This review concerns a nanobody (VHH) of 113 residues modelled against a DUF1090 domain-containing protein from unclassified Pseudomonas; the sequence used may be one domain of a longer protein. DUF marks a domain of unknown function.

Target sequence: MIRQLSLLALLVASTAFSFADSGVSGCAAKRQTLQEKIEIARQHHNPDQVAGLQQALAQVEAHCHDGALQAERQAEIDEARQEIEQREMDLRDALSKGDPDKIAKRQAKLAEARAELEQAEAELAR

Starting nanobody: QVQLVESGGGLVQPGRSLRLSCAASGYISPFRRMAWYRQAPGKQRELVASIDFFGLTNYADSVKGRFTISRDNGKNTVYLQMNSLKPEDTAVYYCNVRYSRYWGQGTQVTVSS

A model of the two together, with the target as the first chain:
């Protein structure tokens, strides 16, 4: 149990420690990313960018729902996995025909699909 | 089913600007992101910029400060403003619903003197 404070059942103490850990995901992660981008835009003295990012943050605070967002992120992962399956079939077809240029192209497409899945999985974990 | 149509590509000199448009038809969930990708000859397709329904944007490092993604939810359209274009920006630009199989046909952008 990494969260030793939880065993003491203090309502306030048990929830506060999650705010900054690497487990931030969903709407909280989207809010945190926007807050970070706003700070960067302020440091670069870009008031139009600050205003646009602040509007996006307000929209997230008003309308983002963790359950729906997480379901959509899972659907994105599922689509990325389906893309890999299709690219694997394309590569097997190219290999059966023995065209070196098509084989190389299908290998590159498969590598792209695998990188996309890794990124989609990383975005869910955050 | 979603259909995506890109437009606005062309041949321009270095330092000039172009504005790409992506008209989407069909339903896209508000929790999906729209994205611009590009693919130069002999290279893998790379993510350039993304935007969600709420207006949260992300950019590749190579285009930060020069490119701006925006969207008009009323027109179901996504834009890419490309300023200070460099020869390295030469590619076919594609609109996509992020992580989906829904791609447009692409629009060619060529930056050369």
């Amino acid at each position: 149990m990494i969260r030793q404070l939880s065993l003491l059942a203090l309502l306030v103490a048990s929830t506060a420690f999650s705010f900054a850990d690497s487990g931030v995901s969903g709407c909280a992660a989207k809010r945190q990313t926007l807050q970070e981008k706003i700070e960067i835009a302020r440091q670069h003295h870009n008031p139009d960018q600050v205003a646009g990012l602040q509007q996006a943050l307000a929209q997230v605070e008003a309308h983002c729902h963790d359950g729906a967002l997480q379901a959509e992120r899972q659907a994105e992962i599922d689509e990325a996995r389906q893309e890999i399956e299709q690219r694997e079939m394309d590569l097997r077809d190219a290999l059966s025909k023995g065209d070196p240029d098509k084989i190389a192209k299908r290998q590159a497409k498969l590598a792209e699909a695998r990188a996309e899945l890794e990124q989609a999985e990383a975005e869910l974990a955050r | 089913q979603v259909q995506l149509v890109e437009s606005g590509g062309g041949l321009v000199q270095p330092g000039r600007s172009l504005r790409l448009s992506c008209a989407a038809s069909g339903y896209i969930s508000p929790f999906r992101r729209m994205a611009w990708y590009r693919q130069a000859p002999g290279k893998q397709r790379e993510l350039v910029a993304s935007i969600d329904f709420f207006g949260l944007t992300n950019y590749a490092d190579s285009v930060k400060g020069r490119f701006t993604i925006s969207r008009d939810n009323g027109k179901n359209t996504v834009y890419l403003q490309m300023n200070s274009l460099k020869p390295e920006d030469t590619a076919v630009y594609y609109c996509n619903v992020r992580y989906s199989r829904y791609w447009g046909q692409g629009t060619q952008v060529t930056v050369s003197s």

Residues are numbered sequentially along each chain as shown, not by an antibody scheme. Structures and outcomes alike are computed: whether a mutation strengthens or weakens binding is a model's prediction, and no experiment has checked it.

The nanobody sits on a largely helical surface of the target that is rich in glutamate. In CDR1, binder F31 packs against target A68, L69 and E72, while its backbone hydrogen-bonds to target R73. Binder R32 forms salt bridges with target E72, E76 and E79, and binder R33 does so with target E76 and E123, although R33 also lies close to target R73, a like charge. In CDR2, binder D52 pairs with target K30, F54 packs against target Q59, V60, H63 and C64, and L56 rests on target K30, L34 and K37. In CDR3, binder R98 forms a salt bridge with target E116, and Y99 packs among target E76, E116, Q119, A120 and E123. The framework helps too: Y37 hydrogen-bonds to target E116, and the backbone of R45 to target E112.

Each trial below is compared with the working design, meaning the best design so far.

### Trial 1: R33Y

R33Y changes a CDR1 arginine that packs against target R73 and forms salt bridges with target E76 and E123. Tyrosine offers an aromatic ring and a hydroxyl, but no charge.

Predicted affinity is lower, and the working design stays as it is. In the model, Y33 hydrogen-bonds to target K30 and E123 and packs against target R73 and E123. Elsewhere, binder Q44 loses its packing on target E112, and Y99 loses its packing on target E116 and its hydrogen bond to the backbone of target A120. A likely reason is that a neutral side chain cannot replace the salt bridges to the two glutamates.

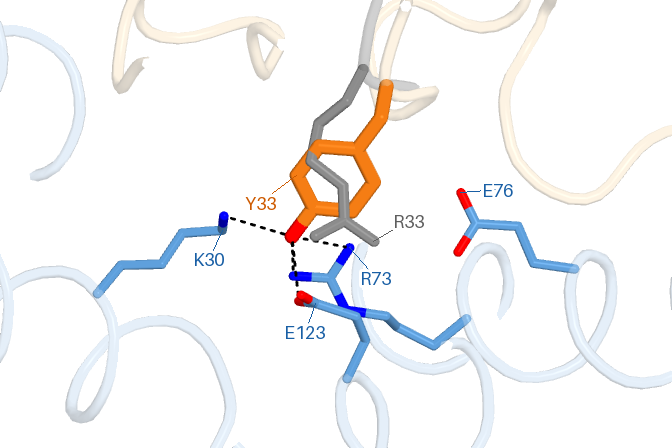
R33Y in close-up, with the old side chain in gray, the new one in orange and target residues K30, R73, E76 and E123 in blue. The close-ups each come from a single predicted structure, whose polar contacts are dashed; the description keeps to bonds found in a majority of the models.

### Trial 2: S29Q

S29Q lengthens a small polar residue in CDR1 that makes only slight contact with target E72.

Predicted binding is essentially unchanged, so the mutation is not carried forward. Q29 makes an equally slight contact, now with target A75. The model also loses Q44 packing on target E112 and the Y99 hydrogen bond to the backbone of target A120. The flat result probably reflects how little this position touches the target with either side chain.

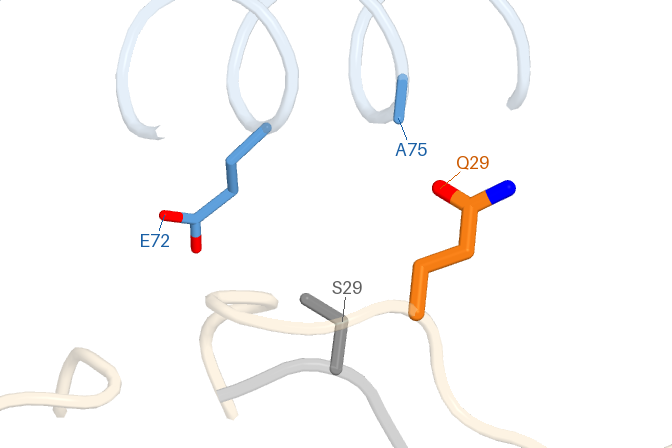
S29Q in close-up, with target residues E72 and A75.

### Trial 3: D52G

D52G removes the side chain of a CDR2 aspartate that forms a salt bridge with target K30. Glycine has nothing to offer in its place.

The variant is a far poorer predicted binder, and the working design keeps D52. The model does not settle on a trustworthy arrangement, so new contacts cannot be read from it. Losing the negative charge that answers target K30 is a plausible cause.

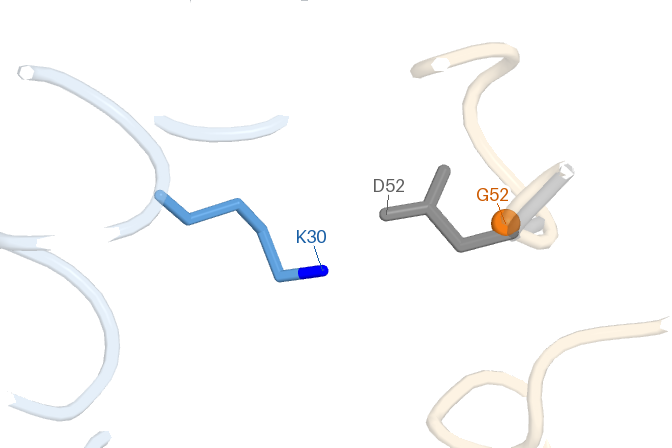
D52G laid onto the earlier design's pose, with target residue K30.

### Trial 4: Y99H

Y99H swaps one aromatic residue for a smaller, more polar one in CDR3. Y99 packs against target E76, E116, Q119, A120 and E123, and hydrogen-bonds to E123 and to the backbone of A120.

Predicted binding is stronger, and Y99H joins the working design. H99 still packs against target E76, Q119 and A120, and it hydrogen-bonds to both E116 and E123. It gives up the packing on those two glutamates and the bond to the A120 backbone. The gain may come from polar contact with two acidic residues instead of one, though the contacts are a mixed balance.

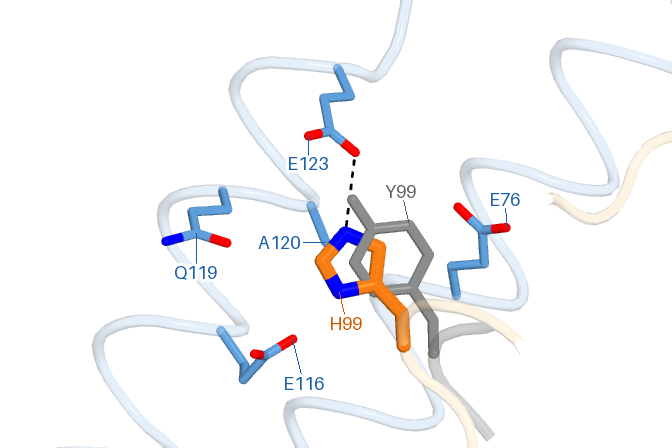
Y99H in close-up, with target residues E76, E116, Q119, A120 and E123.

### Trial 5: R33H

R33H returns to the CDR1 arginine that packs against target R73 and bridges target E76 and E123. Histidine is shorter, and usually mostly neutral near physiological pH.

The mutation is expected to hurt badly, and R33 stays. No reliable placement emerges for the variant, so its contacts remain unknown. As with tyrosine, the loss of a dependable positive charge facing two glutamates is the likeliest explanation.

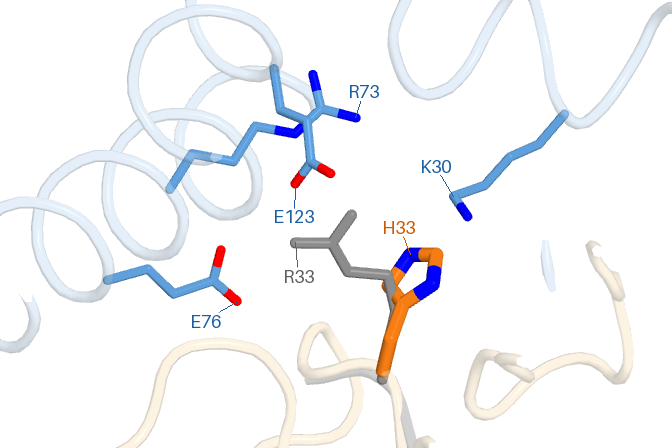
R33H in close-up, with target residues K30, R73, E76 and E123.

### Trial 6: H99K

H99K replaces the CDR3 histidine now in the working design, which packs against target E76, Q119 and A120 and hydrogen-bonds to target E116 and E123. Lysine brings a full positive charge to an acidic neighborhood, but no aromatic ring.

Predicted affinity is much lower, and H99 is retained. The modelled interface is too uncertain to show where K99 goes. Charge alone evidently does not satisfy this position in the predictions; the missing aromatic ring may be what counts.

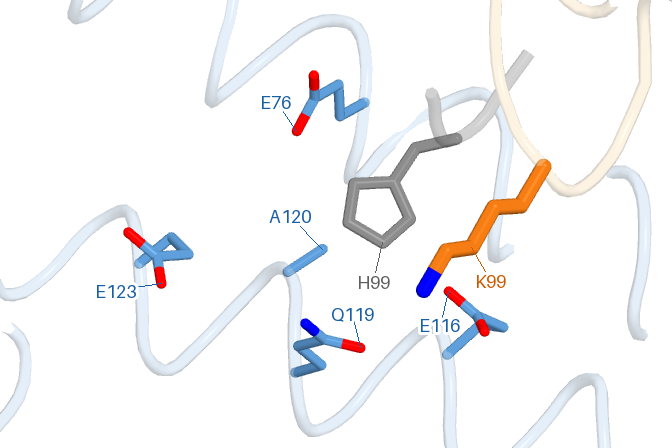
H99K in close-up, with target residues E76, E116, Q119, A120 and E123.

### Trial 7: R33V

R33V puts a small, greasy side chain where arginine packs against target R73 and forms salt bridges with target E76 and E123.

This is a far poorer predicted binder, and the working design is unchanged. V33 holds no steady contact with the target, and the whole pose shifts. Along with it go the F31 backbone hydrogen bond to target R73, the Y37 hydrogen bond to target E116 and the R98 hydrogen bond to target Q119. Valine can neither pair with the glutamates nor hydrogen-bond to them through its side chain, which fits the size of the loss.

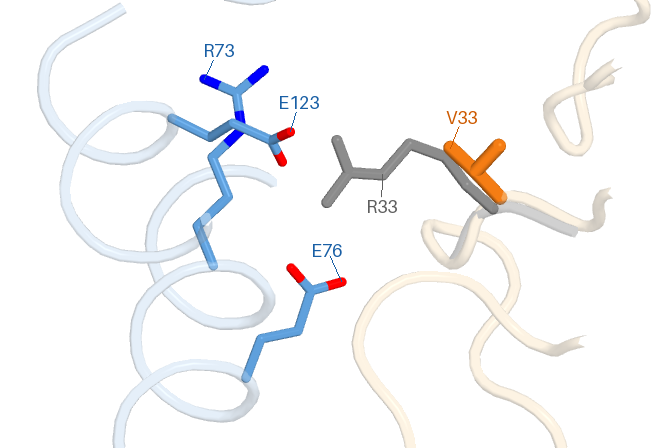
R33V in close-up, with target residues R73, E76 and E123.

### Trial 8: R32Y

R32Y changes the neighboring CDR1 arginine, which packs against target E72 and E76 and forms salt bridges with target E72, E76 and E79.

Predicted binding is far weaker, so R32 remains. The variant's interface cannot be modelled with confidence, and no replacement contacts can be named. The simplest inference is that tyrosine, being uncharged, leaves three glutamates without their positive partner.

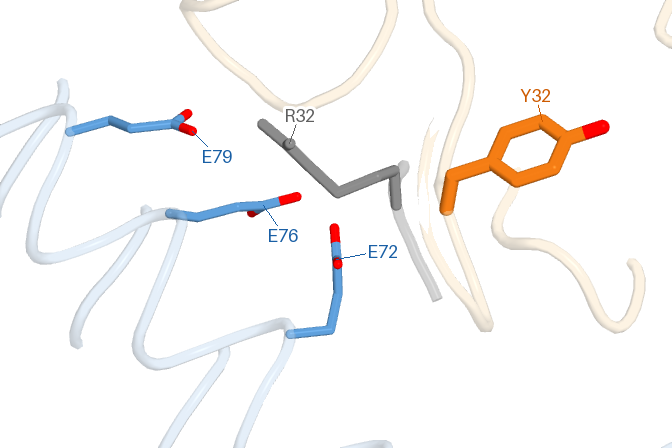
R32Y in close-up, with target residues E72, E76 and E79.

### Trial 9: D52Q, L56Q and Y59E

Three CDR2 mutations come together here. D52 forms a salt bridge with target K30, L56 packs against target K30, T33 and L34, and Y59 has no steady contact with the target. D52Q removes a negative charge, L56Q makes a greasy position polar, and Y59E introduces an acid.

Together they are expected to hurt severely, and none is adopted. The model gives no dependable position for any of the three new side chains. Loss of the charge pair with K30 and of the nonpolar packing could both contribute, but this trial cannot divide the blame.

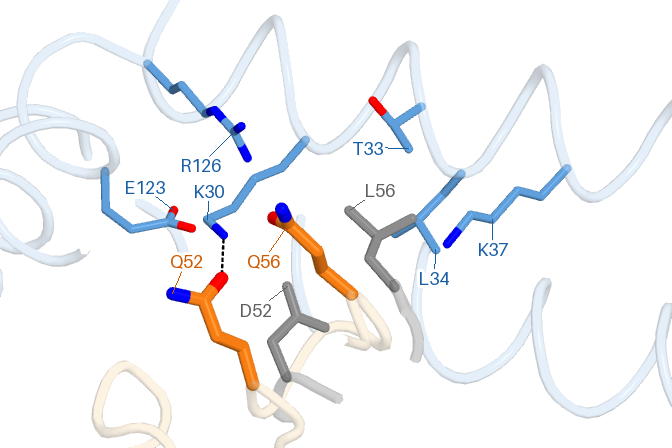
L56Q and D52Q in close-up, with target residues K30, T33, L34, K37, E123 and R126.

### Trial 10: L56S, H99F and S100R

This trial joins L56S in CDR2 with H99F and S100R in CDR3. L56 packs against target K30, T33 and L34. H99 packs against target E76, Q119 and A120 and hydrogen-bonds to E116 and E123, while S100 makes only slight contact with target E79.

The combination is a much poorer predicted binder, and the working design stands. S56 has no steady target contact. F99 keeps the packing of H99 but loses both hydrogen bonds, and R100 still only grazes E79. Binder R101 gains packing on target E83, while Y37 loses its hydrogen bond to target E116. Lost nonpolar packing at 56 and lost polar contacts at 99 are both credible causes, not separable here.

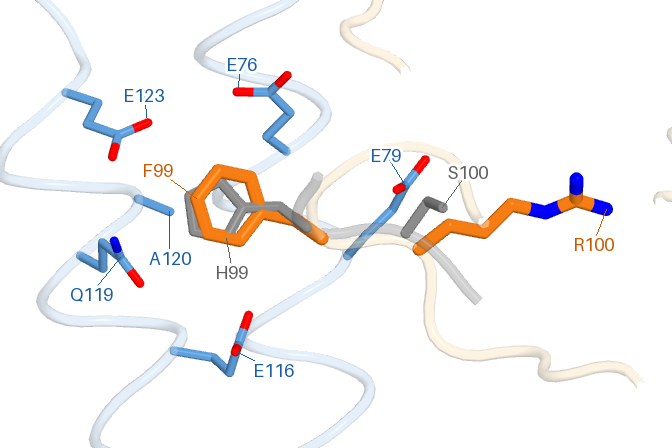
H99F and S100R in close-up, with target residues E76, E79, E116, Q119, A120 and E123.

### Trial 11: R98I

R98I replaces a CDR3 arginine that, in the working design, hydrogen-bonds to target Q119 and forms a salt bridge with target E123. Isoleucine is nonpolar and uncharged.

Predicted affinity is lower, and R98 stays. I98 makes no more than a slight contact with target E76. The model also loses R33 packing on target R73, the Y37 hydrogen bond to target E116 and the closeness of R45 to target K109. A greasy side chain is probably a poor answer to this acidic, polar patch.

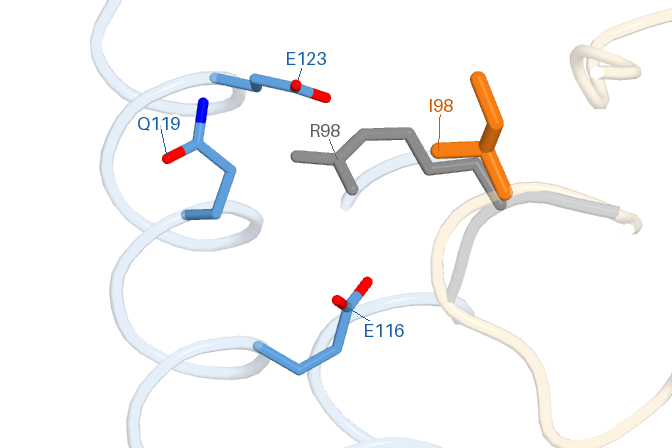
R98I in close-up, with target residues E116, Q119 and E123.

### Trial 12: R33N

R33N tests a short, neutral, polar side chain in place of the CDR1 arginine that packs against target R73 and forms salt bridges with target E76 and E123.

Predicted binding is far weaker, and the mutation is dropped. N33 has only marginal contact with target R73. There are gains elsewhere, with the H99 backbone hydrogen-bonding to target E116 and R101 packing on target E83, but the Y37 hydrogen bond to E116 disappears. Polarity without positive charge seems insufficient here.

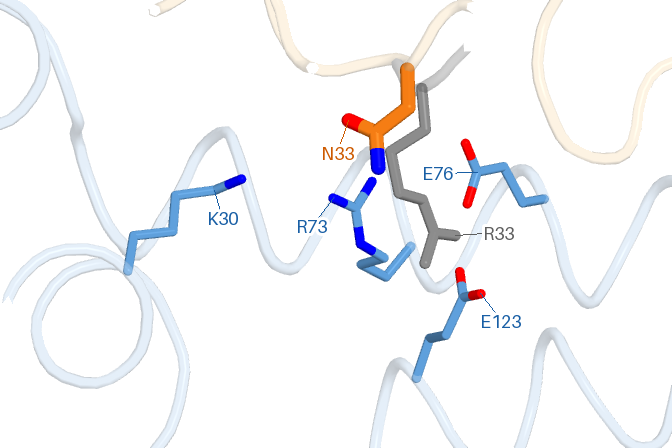
R33N in close-up, with target residues K30, R73, E76 and E123.

### Trial 13: F31Q

F31Q exchanges an aromatic CDR1 residue for a polar one. F31 packs against target C64, A68, L69 and E72, and its backbone hydrogen-bonds to target R73.

The variant is a better predicted binder and becomes the working design. Q31 still packs against target A68, L69 and E72, and the backbone bond to R73 survives. Contact with C64 is lost, as are the R32 salt bridges with target E76 and E79 and the Y37 hydrogen bond to target E116. These contacts do not explain the improvement; they show only that the aromatic ring is not needed to hold most of this patch.

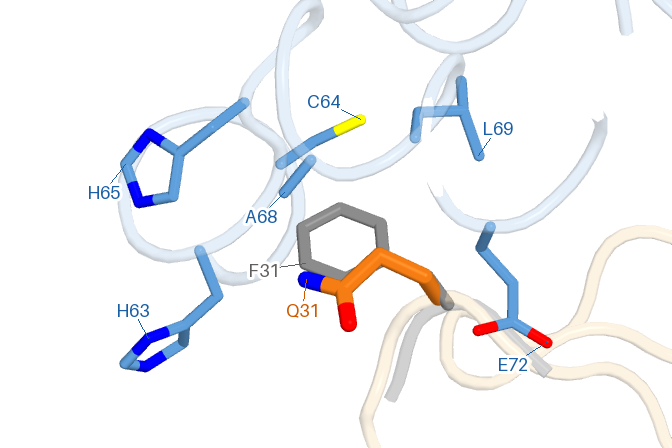
F31Q in close-up, with target residues H63, C64, H65, A68, L69 and E72.

### Trial 14: R32K, F53L and R98Y

R32K in CDR1, F53L in CDR2 and R98Y in CDR3 are made together. In the working design, R32 packs against target E72 and forms a salt bridge with it, and F53 lightly touches target Q59. R98 forms salt bridges with target E116 and E123 and hydrogen-bonds to Q119.

Predicted affinity drops sharply, and all three mutations are set aside. No well-defined interface is available to show the new contacts. R98Y removes a positive charge beside two glutamates, which may weigh heavily, but the separate effects of R32K and F53L remain unknown.

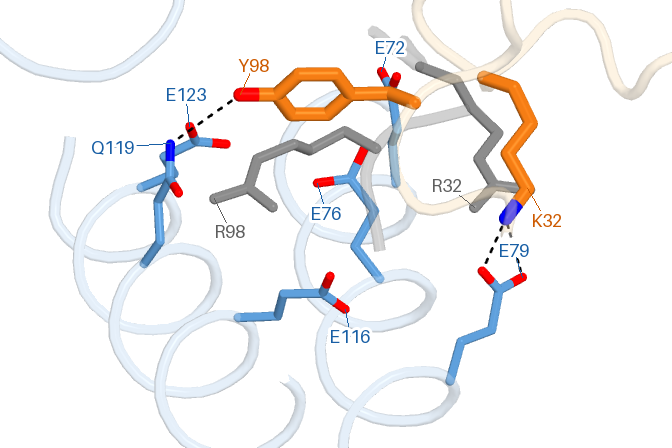
R98Y and R32K in close-up, with target residues E72, E76, E79, E116, Q119 and E123.

### Trial 15: L56N

L56N replaces the CDR2 leucine that packs against target K30, T33 and L34 with a shorter-reaching polar amide.

On its own, the mutation is expected to hurt greatly, and L56 is kept. The variant's placement is too doubtful to read contacts from. Since this is a single change, it ties the predicted loss to position 56, where a polar side chain probably cannot replace leucine's nonpolar packing.

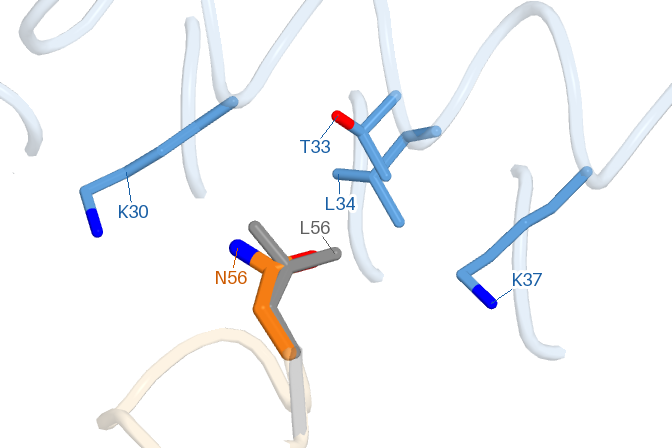
L56N laid onto the earlier design's pose, with target residues K30, T33, L34 and K37.

### Trial 16: R98E

R98E reverses the charge of the CDR3 arginine that forms salt bridges with target E116 and E123 and hydrogen-bonds to target Q119.

It is a far poorer predicted binder, and the working design keeps its arginine. The model finds no arrangement firm enough to describe. Like charges repel, so a glutamate facing target E116 and E123 is a likely source of the loss.

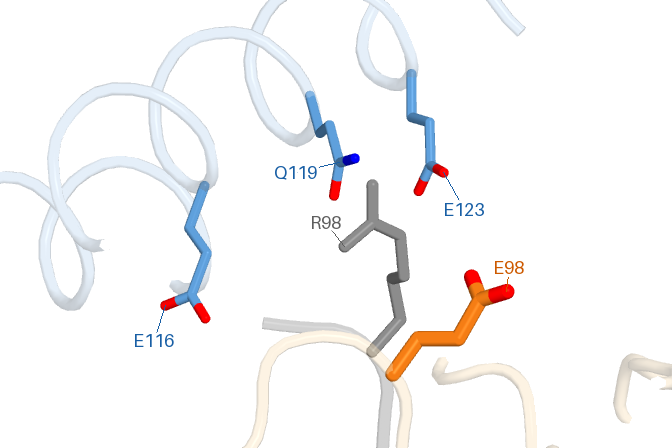
R98E in close-up, with target residues E116, Q119 and E123.

### Trial 17: R33K, G55Y and Y59M

R33K keeps a positive charge in CDR1, while G55Y and Y59M alter CDR2. R33 packs against target R73 and forms salt bridges with target E76 and E123; neither G55 nor Y59 has a steady target contact.

Predicted binding is stronger, and all three mutations enter the working design. K33 keeps the salt bridge with target E123, and its side chain hydrogen-bonds to the backbone of target R126, though it gives up E76 and still sits near the like charge of R73. Y55 packs against target A56, while M59 finds no steady contact. Elsewhere, Q31 hydrogen-bonds through its side chain to the backbone of target H63, and R32 regains packing and a salt bridge with target E76. The retained charge at 33 and the new contact at 55 may both help, but the trial credits neither alone.

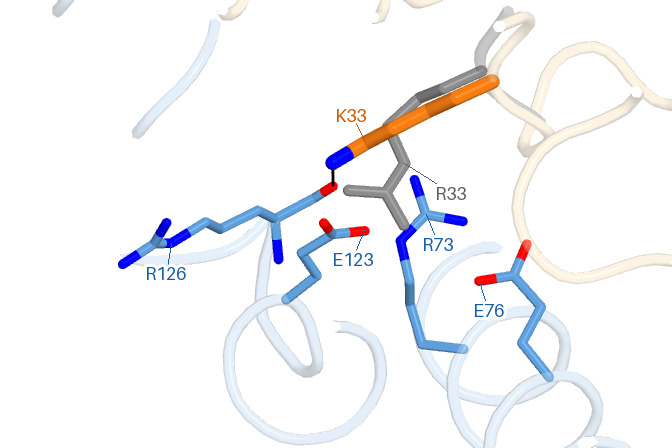
R33K in close-up, with target residues R73, E76, E123 and R126.

### Trial 18: L56I

L56I exchanges one aliphatic side chain for another of the same size in CDR2. L56 packs against target K30, T33 and L34.

The predictions show no meaningful difference, and leucine stays in the working design. I56 packs against the same three target residues. Similar size and the same nonpolar character likely explain the tie.

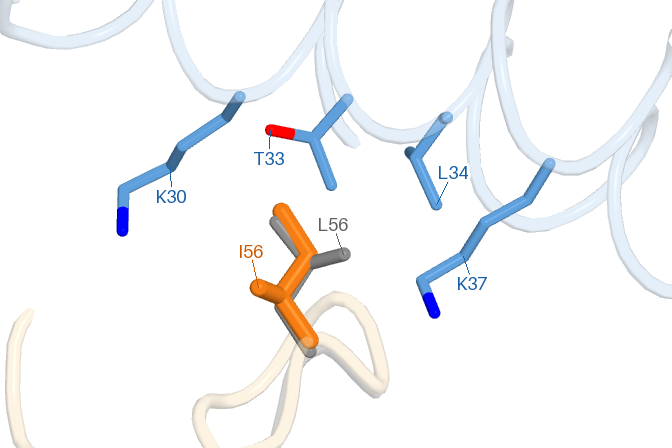
L56I in close-up, with target residues K30, T33, L34 and K37.

### Trial 19: L56F

L56F enlarges the same CDR2 side chain, which packs against target K30, T33 and L34, and makes it aromatic.

Predicted affinity is lower, so the mutation is not adopted. F56 keeps those three contacts and adds target F19 and V24. Binder F53 packs against target Q59, and Y55 packs against target F17 and forms a backbone-to-backbone hydrogen bond with F19. The K33 bond to the backbone of target R126 is lost. The longer contact list does not explain the poorer result; the added bulk may carry a cost that contacts do not show.

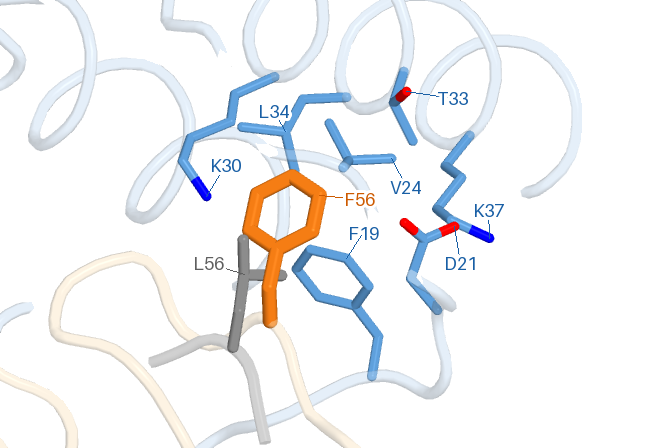
L56F in close-up, with target residues F19, D21, V24, K30, T33, L34 and K37.

### The final design and what this target wants

The best design is the one reached with R33K, G55Y and Y59M, which also carries Y99H and F31Q. It is a far better predicted binder than the starting nanobody, and its modelled interface is confident.

Final nanobody: QVQLVESGGGLVQPGRSLRLSCAASGYISPQRKMAWYRQAPGKQRELVASIDFFYLTNMADSVKGRFTISRDNGKNTVYLQMNSLKPEDTAVYYCNVRHSRYWGQGTQVTVSS

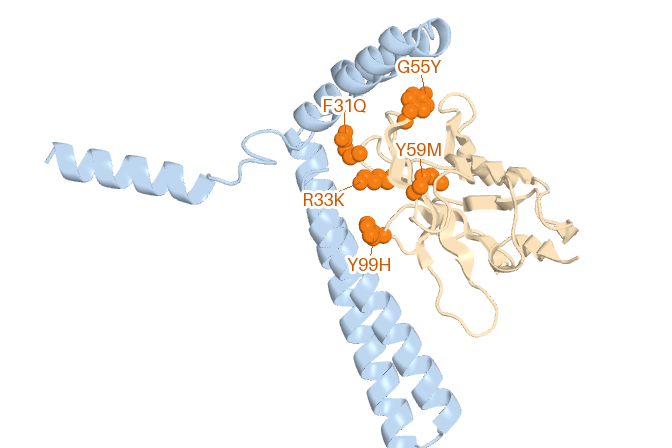
The whole final complex, with the target in pale blue, the binder in pale orange and the side chains that differ from the start as orange spheres.

The predictions favor a binder that meets the target's glutamates with positive charge. At binder position 33, every neutral replacement tried is predicted to weaken binding, while lysine appears in an improved combination, facing target E123. Position 32 favors arginine, opposite target E72 and E76; tyrosine is much poorer there, and lysine has been tried only alongside other mutations. Position 98 also favors arginine, near target E116, Q119 and E123. Isoleucine is worse, and glutamate far worse.

Position 52 wants a negative charge for target K30, since glycine alone is predicted to cost a great deal. Position 56 wants a medium-sized aliphatic side chain against target K30, T33 and L34. Leucine and isoleucine are equivalent, asparagine is far worse, and phenylalanine is worse despite its additional contacts. The failed glutamine and serine combinations agree with this, without proving it.

At position 99, histidine is favored over tyrosine, and lysine is strongly disfavored. Phenylalanine has been seen only within a losing combination, so its own effect is unsettled. Glutamine is favored over phenylalanine at position 31, for reasons the contacts leave open. Position 29 has little influence when serine becomes glutamine, and the separate values of Y55 and M59 are unknown.

For the next design, the predictions favor keeping the positive charges at 32, 33 and 98, the acid at 52, the aliphatic residue at 56 and the histidine at 99. They advise against neutral side chains at 33, acid at 98, and polar or oversized side chains at 56.